Target, a DUF35 domain-containing protein from Pseudomonadota: MSSVQTEIPLDPNSRPHWEAATRGVLLVQRCTDCGTHRFPAAWQCAHCHGRNAEWVALSGLGRIESFCTFHKAYWPSVRDQLPYTVVQVMLDEGVRYMSSMAGNPGPQMQIGLRVRAWFDPVSPTLTLIRFAPADAPAPRS

Starting nanobody: QVQLVETGGGLVQPGGSLRLSCTASGFTFNNDGMTWYRQAPGKQRELVAVISSDNEIYNYTDSVRGRFTISRDNTKNMVYLQMNSLKPEDTAVYYCNVYNSFSWGQGTQVTVSS

Predicted starting complex, target first:
Amino acid sequence: MSSVQTEIPLDPNSRPHWEAATRGVLLVQRCTDCGTHRFPAAWQCAHCHGRNAEWVALSGLGRIESFCTFHKAYWPSVRDQLPYTVVQVMLDEGVRYMSSMAGNPGPQMQIGLRVRAWFDPVSPTLTLIRFAPADAPAPRS
Amino acid sequence: QVQLVETGGGLVQPGGSLRLSCTASGFTFNNDGMTWYRQAPGKQRELVAVISSDNEIYNYTDSVRGRFTISRDNTKNMVYLQMNSLKPEDTAVYYCNVYNSFSWGQGTQVTVSS
Repeated sequence: MSSVQTEIPLDPNSRPHWEAATRGVLLVQRCTDCGTHRFPAAWQCAHCHGRNAEWVALSGLGRIESFCTFHKAYWPSVRDQLPYTVVQVMLDEGVRYMSSMAGNPGPQMQIGLRVRAWFDPVSPTLTLIRFAPADAPAPRS
Repeated sequence: QVQLVETGGGLVQPGGSLRLSCTASGFTFNNDGMTWYRQAPGKQRELVAVISSDNEIYNYTDSVRGRFTISRDNTKNMVYLQMNSLKPEDTAVYYCNVYNSFSWGQGTQVTVSS
């Protein structure tokens, strides 16, 4: 049985993000004109319309803004990992990031939950950035 | 089982320096990113510094940039935080973290007091 594989359509402009994930960092663009962080990559800042950006590593900390827990396998690749929880995380640096919880967060799952990035190497060339409760003990294996 | 141990904290006067160390037992660093966080009383845990597994990518929170330096030595399974020009607002418990560890160690207390 293969592990859950979330095939993310890799935007070529966001390649630095995905390459950095394999090295254990959450890398996003930061507008050099106004300081606004963003992901996915864009040629123009949505806040100030500036065109200059740099790639910076973020804390990996954030809060759950919304979530949905699935108890059915809508694709064969998730059958062995039910239930799984899709999350929208507001990162501390002001970037919304869509992903999933690493493992089962249990009864702590709620809007506002403090979370930390969890780097999940799903293949030799792809590492996903998932999330786990920031102050919880290590997930049970 | 991964255990993270932070050392090197202590009481220091403003302007002083400390070098924090983080070691892991139960595994060898590999493709792991490493992060230092800190938590002051009554506040949430915040980023101090982050470094990629190959030492090519790093960042610091603005309040410590230019004063703190993160580094790692994969051959010794060690991560360091050199803290210079310490200020009272740097007072906190400092924690290191590695890829796929959700456990926090005890941390190491840094107290900067005049």

The site spans three stretches of the target: a helix and loop around Arg23, a segment around Ala57, and the strand from Arg116 to Pro121 with the neighbouring C-terminal tail. Numbering is sequential along each chain rather than by an antibody scheme. All structures and changes in binding here are computed, and none is measured. Each round mutates the incumbent, the best nanobody so far.

## Round 1: Val50Leu and Ser53Leu

In CDR2, Val50 grazes target Val25, Ala57 and Leu58, while Ser53 rests against target Arg23, their backbones hydrogen-bonded. What do Val50Leu and Ser53Leu do together?

The variant is predicted to bind more weakly and is dropped. No reliable pose emerges, and neither leucine can be singled out.

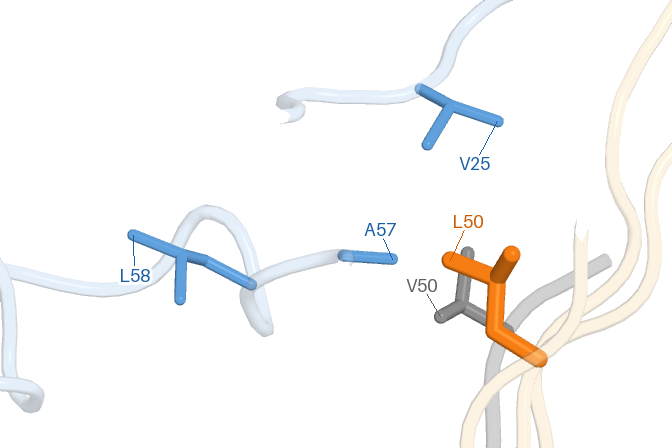
Val50Leu, with the old side chain gray, the new one orange, and target Val25, Ala57 and Leu58 blue. Dashes in these pictures mark polar contacts in a single prediction; the discussion ignores those that don't recur across predictions.

## Round 2: Phe102Tyr

Phe102 in CDR3 lies against target Trp118, Ala132, Ala138 and Pro139. Does the hydroxyl added by Phe102Tyr matter?

Predicted binding is about the same, so phenylalanine stays. Tyrosine still meets target Trp118 and Pro139, suggesting that the shared ring does most of the work.

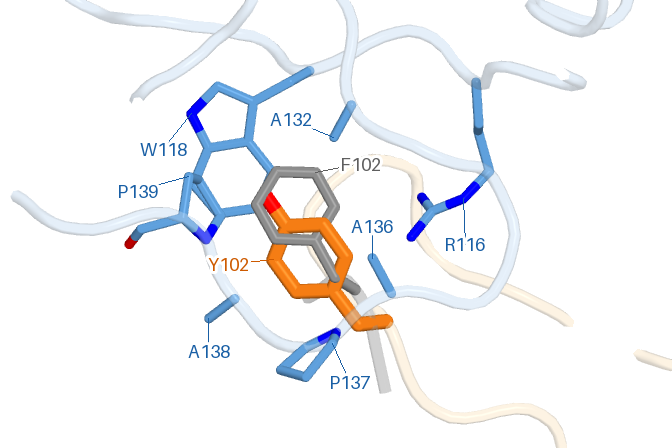
Phe102Tyr among target Trp118, Ala132, Ala138 and Pro139.

## Round 3: Asn100Met

Asn100 in CDR3 touches target Trp118 and hydrogen-bonds to both it and the Phe119 backbone. How does Asn100Met fare?

It is a predicted loss, and asparagine stays. The pose is uncertain, but methionine lacks the amide and probably cannot replace those bonds.

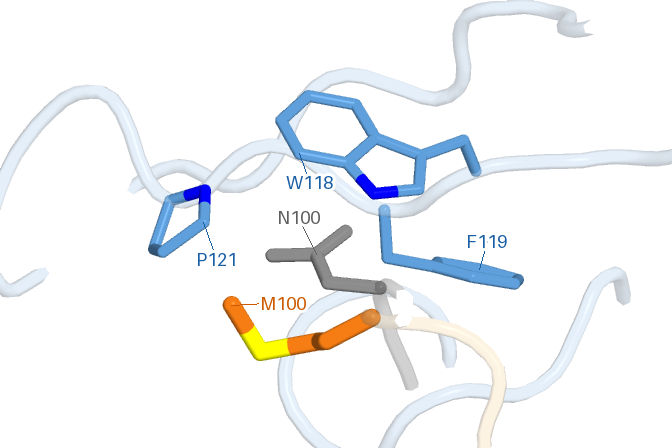
Asn100Met beside target Trp118, Phe119 and Pro121.

## Round 4: Tyr99Asn

Tyr99 in CDR3 leans on target Phe119 and Pro121 and hydrogen-bonds to the Phe119 backbone. What follows from Tyr99Asn?

This design is predicted to bind more tightly and becomes the incumbent. Asn99 still touches target Phe119 but bonds to the backbone of target Gly24, while binder Asn100 adds a backbone hydrogen bond to target Trp118. The shorter side chain may let the loop settle closer.

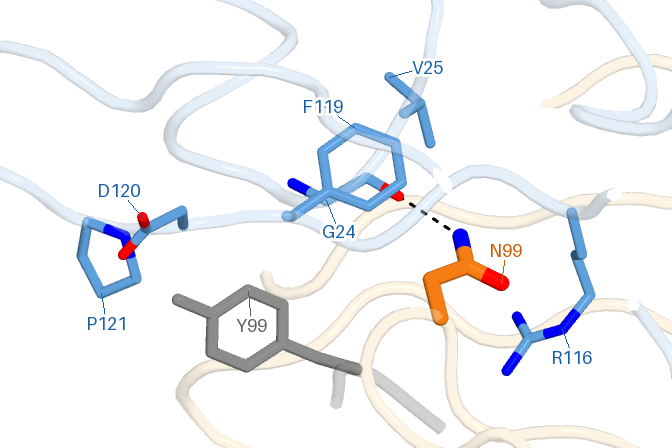
Tyr99Asn with target Gly24, Phe119 and Pro121.

## Round 5: Asn59Gln and Ser103Tyr

Asn59 in CDR2 contacts target Ala57 and hydrogen-bonds to its backbone; Ser103 in CDR3 brushes target Ala138. What comes of Asn59Gln with Ser103Tyr?

A large predicted loss leaves the incumbent in place. Without a dependable pose, a misplaced longer amide and crowding by the ring are both only possibilities.

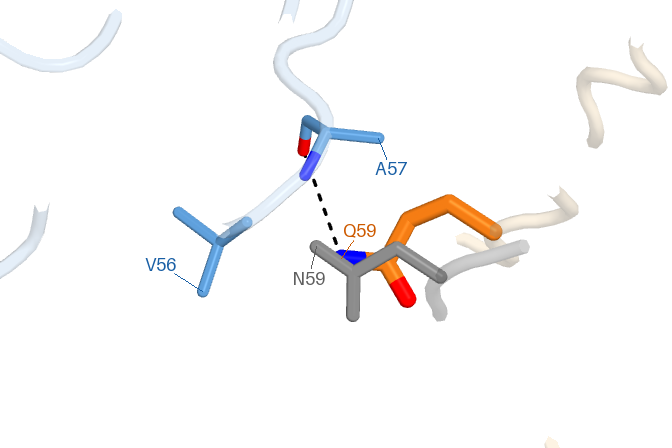
Asn59Gln near target Val56 and Ala57.

## Round 6: Ser53Pro

Binder Ser53 still sits against target Arg23, backbone bonded to backbone. What does Ser53Pro do?

The nanobody is predicted to bind much more weakly, so serine remains. There is no trustworthy pose, though proline, rigid and lacking a backbone NH, could distort this part of CDR2.

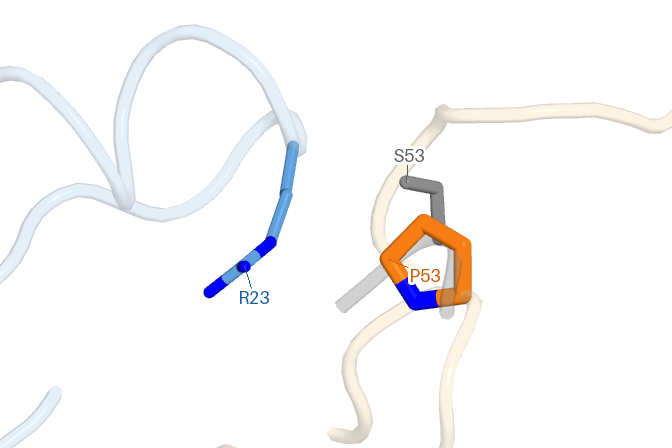
Ser53Pro next to target Arg23.

## Round 7: Phe29Ser

Phe29 in CDR1 has no lasting contact with the target. What is the effect of Phe29Ser?

It brings a predicted gain and is carried forward. Ser29 makes no steady contact either, but binder Val50 now meets target Ala57, and binder Ser53 adds a hydrogen bond to the target's Arg23 backbone. Binder Asn100 loses its backbone bond to target Trp118. The benefit seems indirect, perhaps arising from how the loops sit.

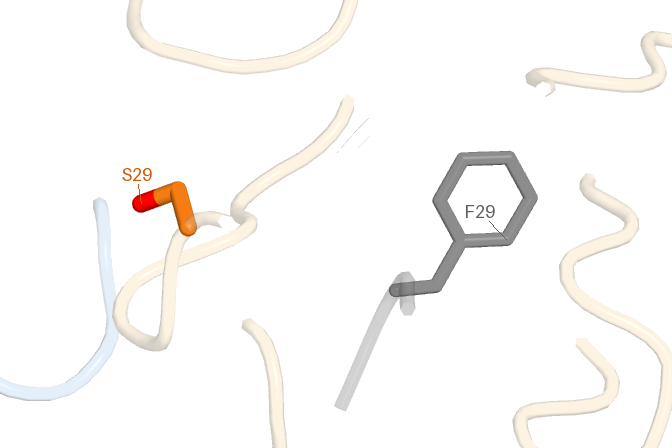
Phe29Ser, with the old binder laid onto the new pose and no target residue close enough to draw.

## Round 8: Ser53Leu

Binder Ser53 now hydrogen-bonds to the target's Arg23 backbone through both backbone and side chain. How does Ser53Leu fare alone?

The predicted loss is large, and the mutation is discarded. Leu53 only skims target Arg23, and binder Ser52 and Ile57 lose hold of target Val25. Leucine has no hydroxyl and may also displace the loop.

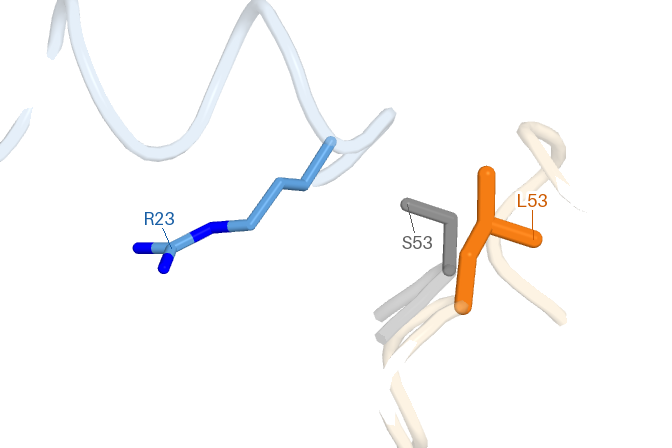
Ser53Leu beside target Arg23.

## Round 9: Ile51Phe

Ile51 in CDR2 makes only glancing contact with target Val25. What happens with Ile51Phe?

Binding is predicted to be much weaker, so isoleucine stays. Phe51 finds no stable partner, binder Ser52 and Ile57 part from target Val25, and Ile57 also leaves target Ala20. The ring probably disturbs the shape of CDR2.

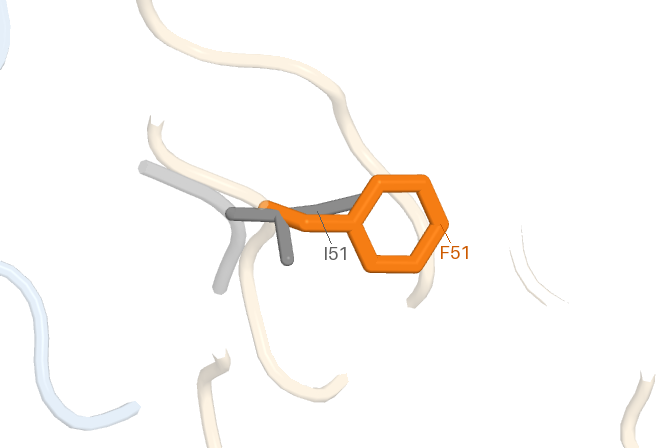
Ile51Phe, with no target residue near enough to show.

## Round 10: Ser53Tyr

The incumbent's Ser53 retains both hydrogen bonds to target Arg23. What does Ser53Tyr bring?

It brings a predicted loss and is not kept. Tyr53 hardly reaches target Arg23 and makes neither bond. Its hydroxyl presumably sits too far out to stand in for serine's.

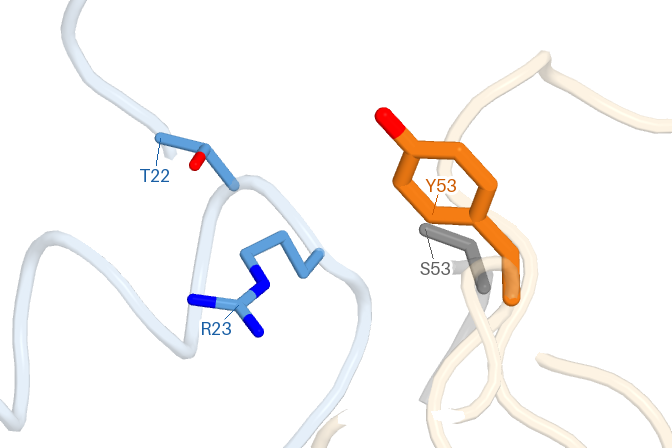
Ser53Tyr near target Thr22 and Arg23.

## Round 11: Gly33Ala and Ser52Thr

Gly33 in CDR1 brushes target Arg23 and Gly24; Ser52 in CDR2 lies against target Arg23 and Val25. Gly33Ala and Ser52Thr each add a methyl group. With what result?

The pair is predicted to bind more tightly and becomes the incumbent. Ala33 rests on target Gly24, Thr52 stays on target Arg23, and the pose shifts. Framework Tyr37 trades packing against target Leu61 for Ser59, framework Leu47 gains target Ala57 and Leu58, and binder Ser53 gives up its backbone-to-backbone bond. A snugger overall fit may explain the gain, but neither mutation can take sole credit.

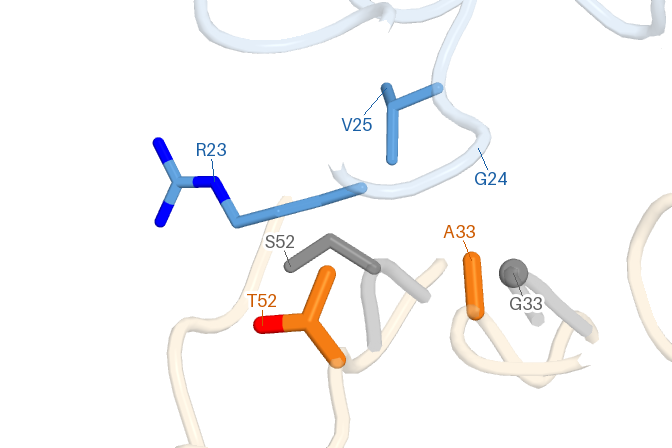
Ser52Thr and Gly33Ala with target Arg23, Gly24 and Val25.

## Round 12: Glu56Tyr

Glu56 in CDR2 forms a salt bridge with target Arg23. How does Glu56Tyr compare?

Predicted binding is essentially unchanged, and glutamate stays. Tyr56 has no persistent target contact. The bridge appears dispensable, perhaps because binder Asp54 also pairs with that arginine.

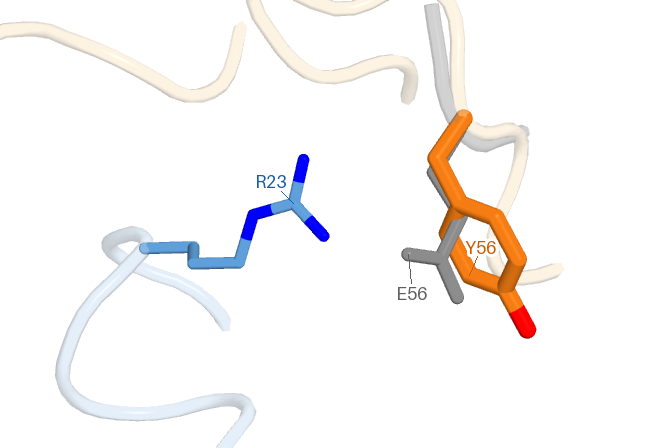
Glu56Tyr near target Arg23.

## Round 13: Thr52Asp and Asn99Arg

Binder Thr52 touches target Arg23, and binder Asn99 now nestles against target Gly24 and Phe119. What do Thr52Asp and Asn99Arg do?

The variant is predicted to bind more weakly and is set aside. Asp52 forms a salt bridge with target Arg23 and Arg99 keeps both contacts, so the contacts do not explain the loss. Partly burying either new charge may be costly.

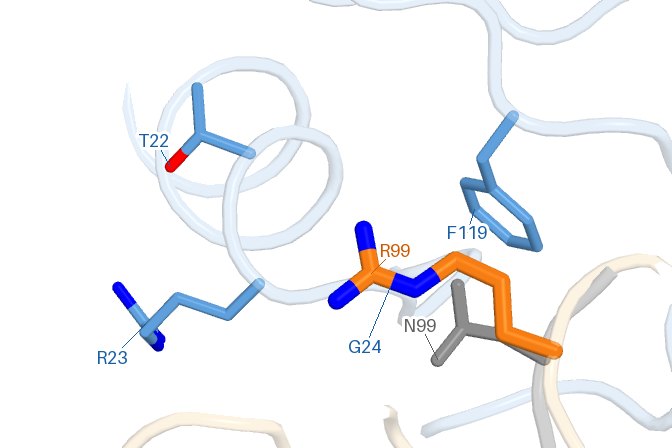
Asn99Arg among target Arg23, Gly24 and Phe119.

## Round 14: Val98Ile and Asn100Lys

In CDR3, Val98 grazes target Arg116, while Asn100 contacts target Trp118 and Phe119, bonding to the latter's backbone. What follows from Val98Ile with Asn100Lys?

The result is a large predicted loss, and the incumbent stands. Ile98 behaves much like valine, but Lys100 loses the bond and only skims target Trp118 and Ala138. Binder Leu47 and Asn99 also lose contacts. Given round 3, lysine is the likelier cause, though it is not tested alone.

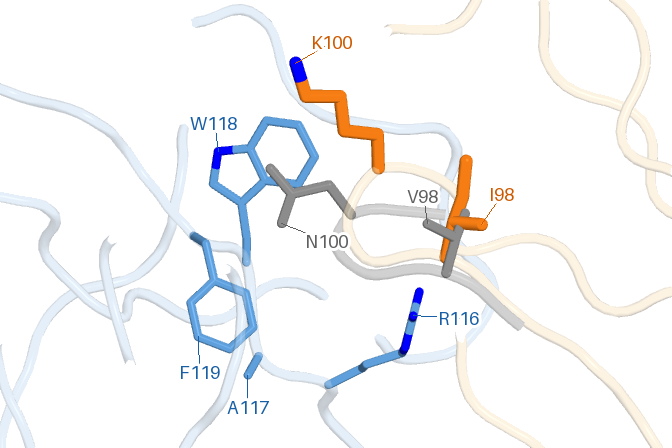
Asn100Lys and Val98Ile along target Arg116 to Phe119.

## Round 15: Ser101Gly

Ser101 in CDR3 hydrogen-bonds through its backbone to target Arg116. What does Ser101Gly change?

Predicted binding holds about level, and serine is retained. Gly101 keeps the bond, and binder Val98 adds its own backbone bond to target Arg116. The serine side chain seems to contribute little.

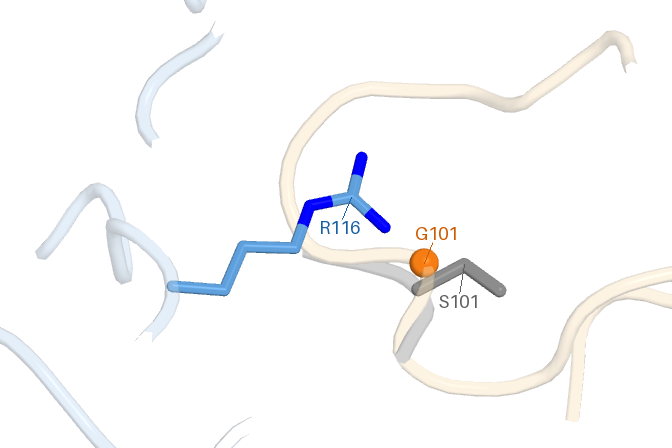
Ser101Gly beside target Arg116.

## Round 16: Asn30Gln and Glu56Asp

Asn30 in CDR1 lightly touches target Pro121 and Ser141; binder Glu56 pairs with target Arg23. How do Asn30Gln and Glu56Asp fare?

There is no clear predicted change, and neither is adopted. Gln30 remains marginal and Asp56 preserves the salt bridge, suggesting that side-chain length matters little here.

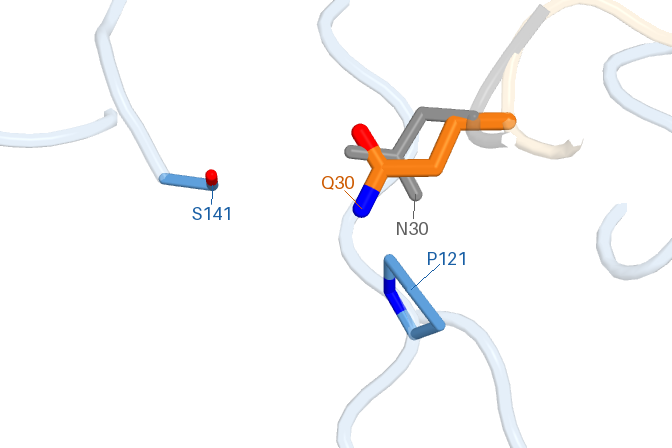
Asn30Gln near target Pro121 and Ser141.

## The resulting design

The best design is the incumbent from round 11: QVQLVETGGGLVQPGGSLRLSCTASGFTSNNDAMTWYRQAPGKQRELVAVITSDNEIYNYTDSVRGRFTISRDNTKNMVYLQMNSLKPEDTAVYYCNVNNSFSWGQGTQVTVSS

It carries Phe29Ser, Gly33Ala, Ser52Thr and Tyr99Asn, has a confidently modelled interface, and is predicted to bind much more tightly than the start.

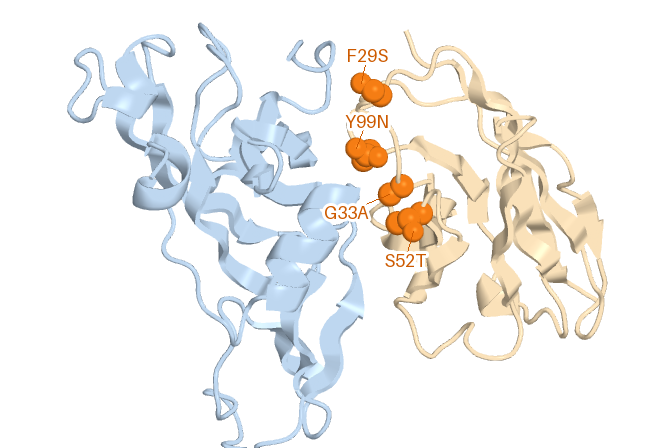
The whole final complex, target pale blue and binder pale orange, with side chains that differ from the start as orange spheres.

In CDR3, the predictions favor compact asparagines at 99 and 100, the first against target Gly24 and Phe119, the second bonded to the Phe119 backbone. Either phenylalanine or tyrosine at binder position 102 can cover target Trp118 and the tail, while 101 contributes through its backbone. Framework Tyr37 and Leu47 cover target Ala57 to Ser59, and framework Trp104 meets target Arg116.

Around target Arg23 and Gly24, the predictions favor small binder residues: Ala33 and Thr52 as a pair, with serine at 53. Binder Asp54 and Tyr58 also engage the arginine, whereas the acid at 56 appears optional. Away from the interface, serine is preferred to phenylalanine at 29.

The predictions argue against leucine, proline or tyrosine at binder position 53, phenylalanine at 51, and long replacements for Asn100. They also disfavor Asn59Gln with Ser103Tyr, and Thr52Asp with Asn99Arg despite its extra salt bridge.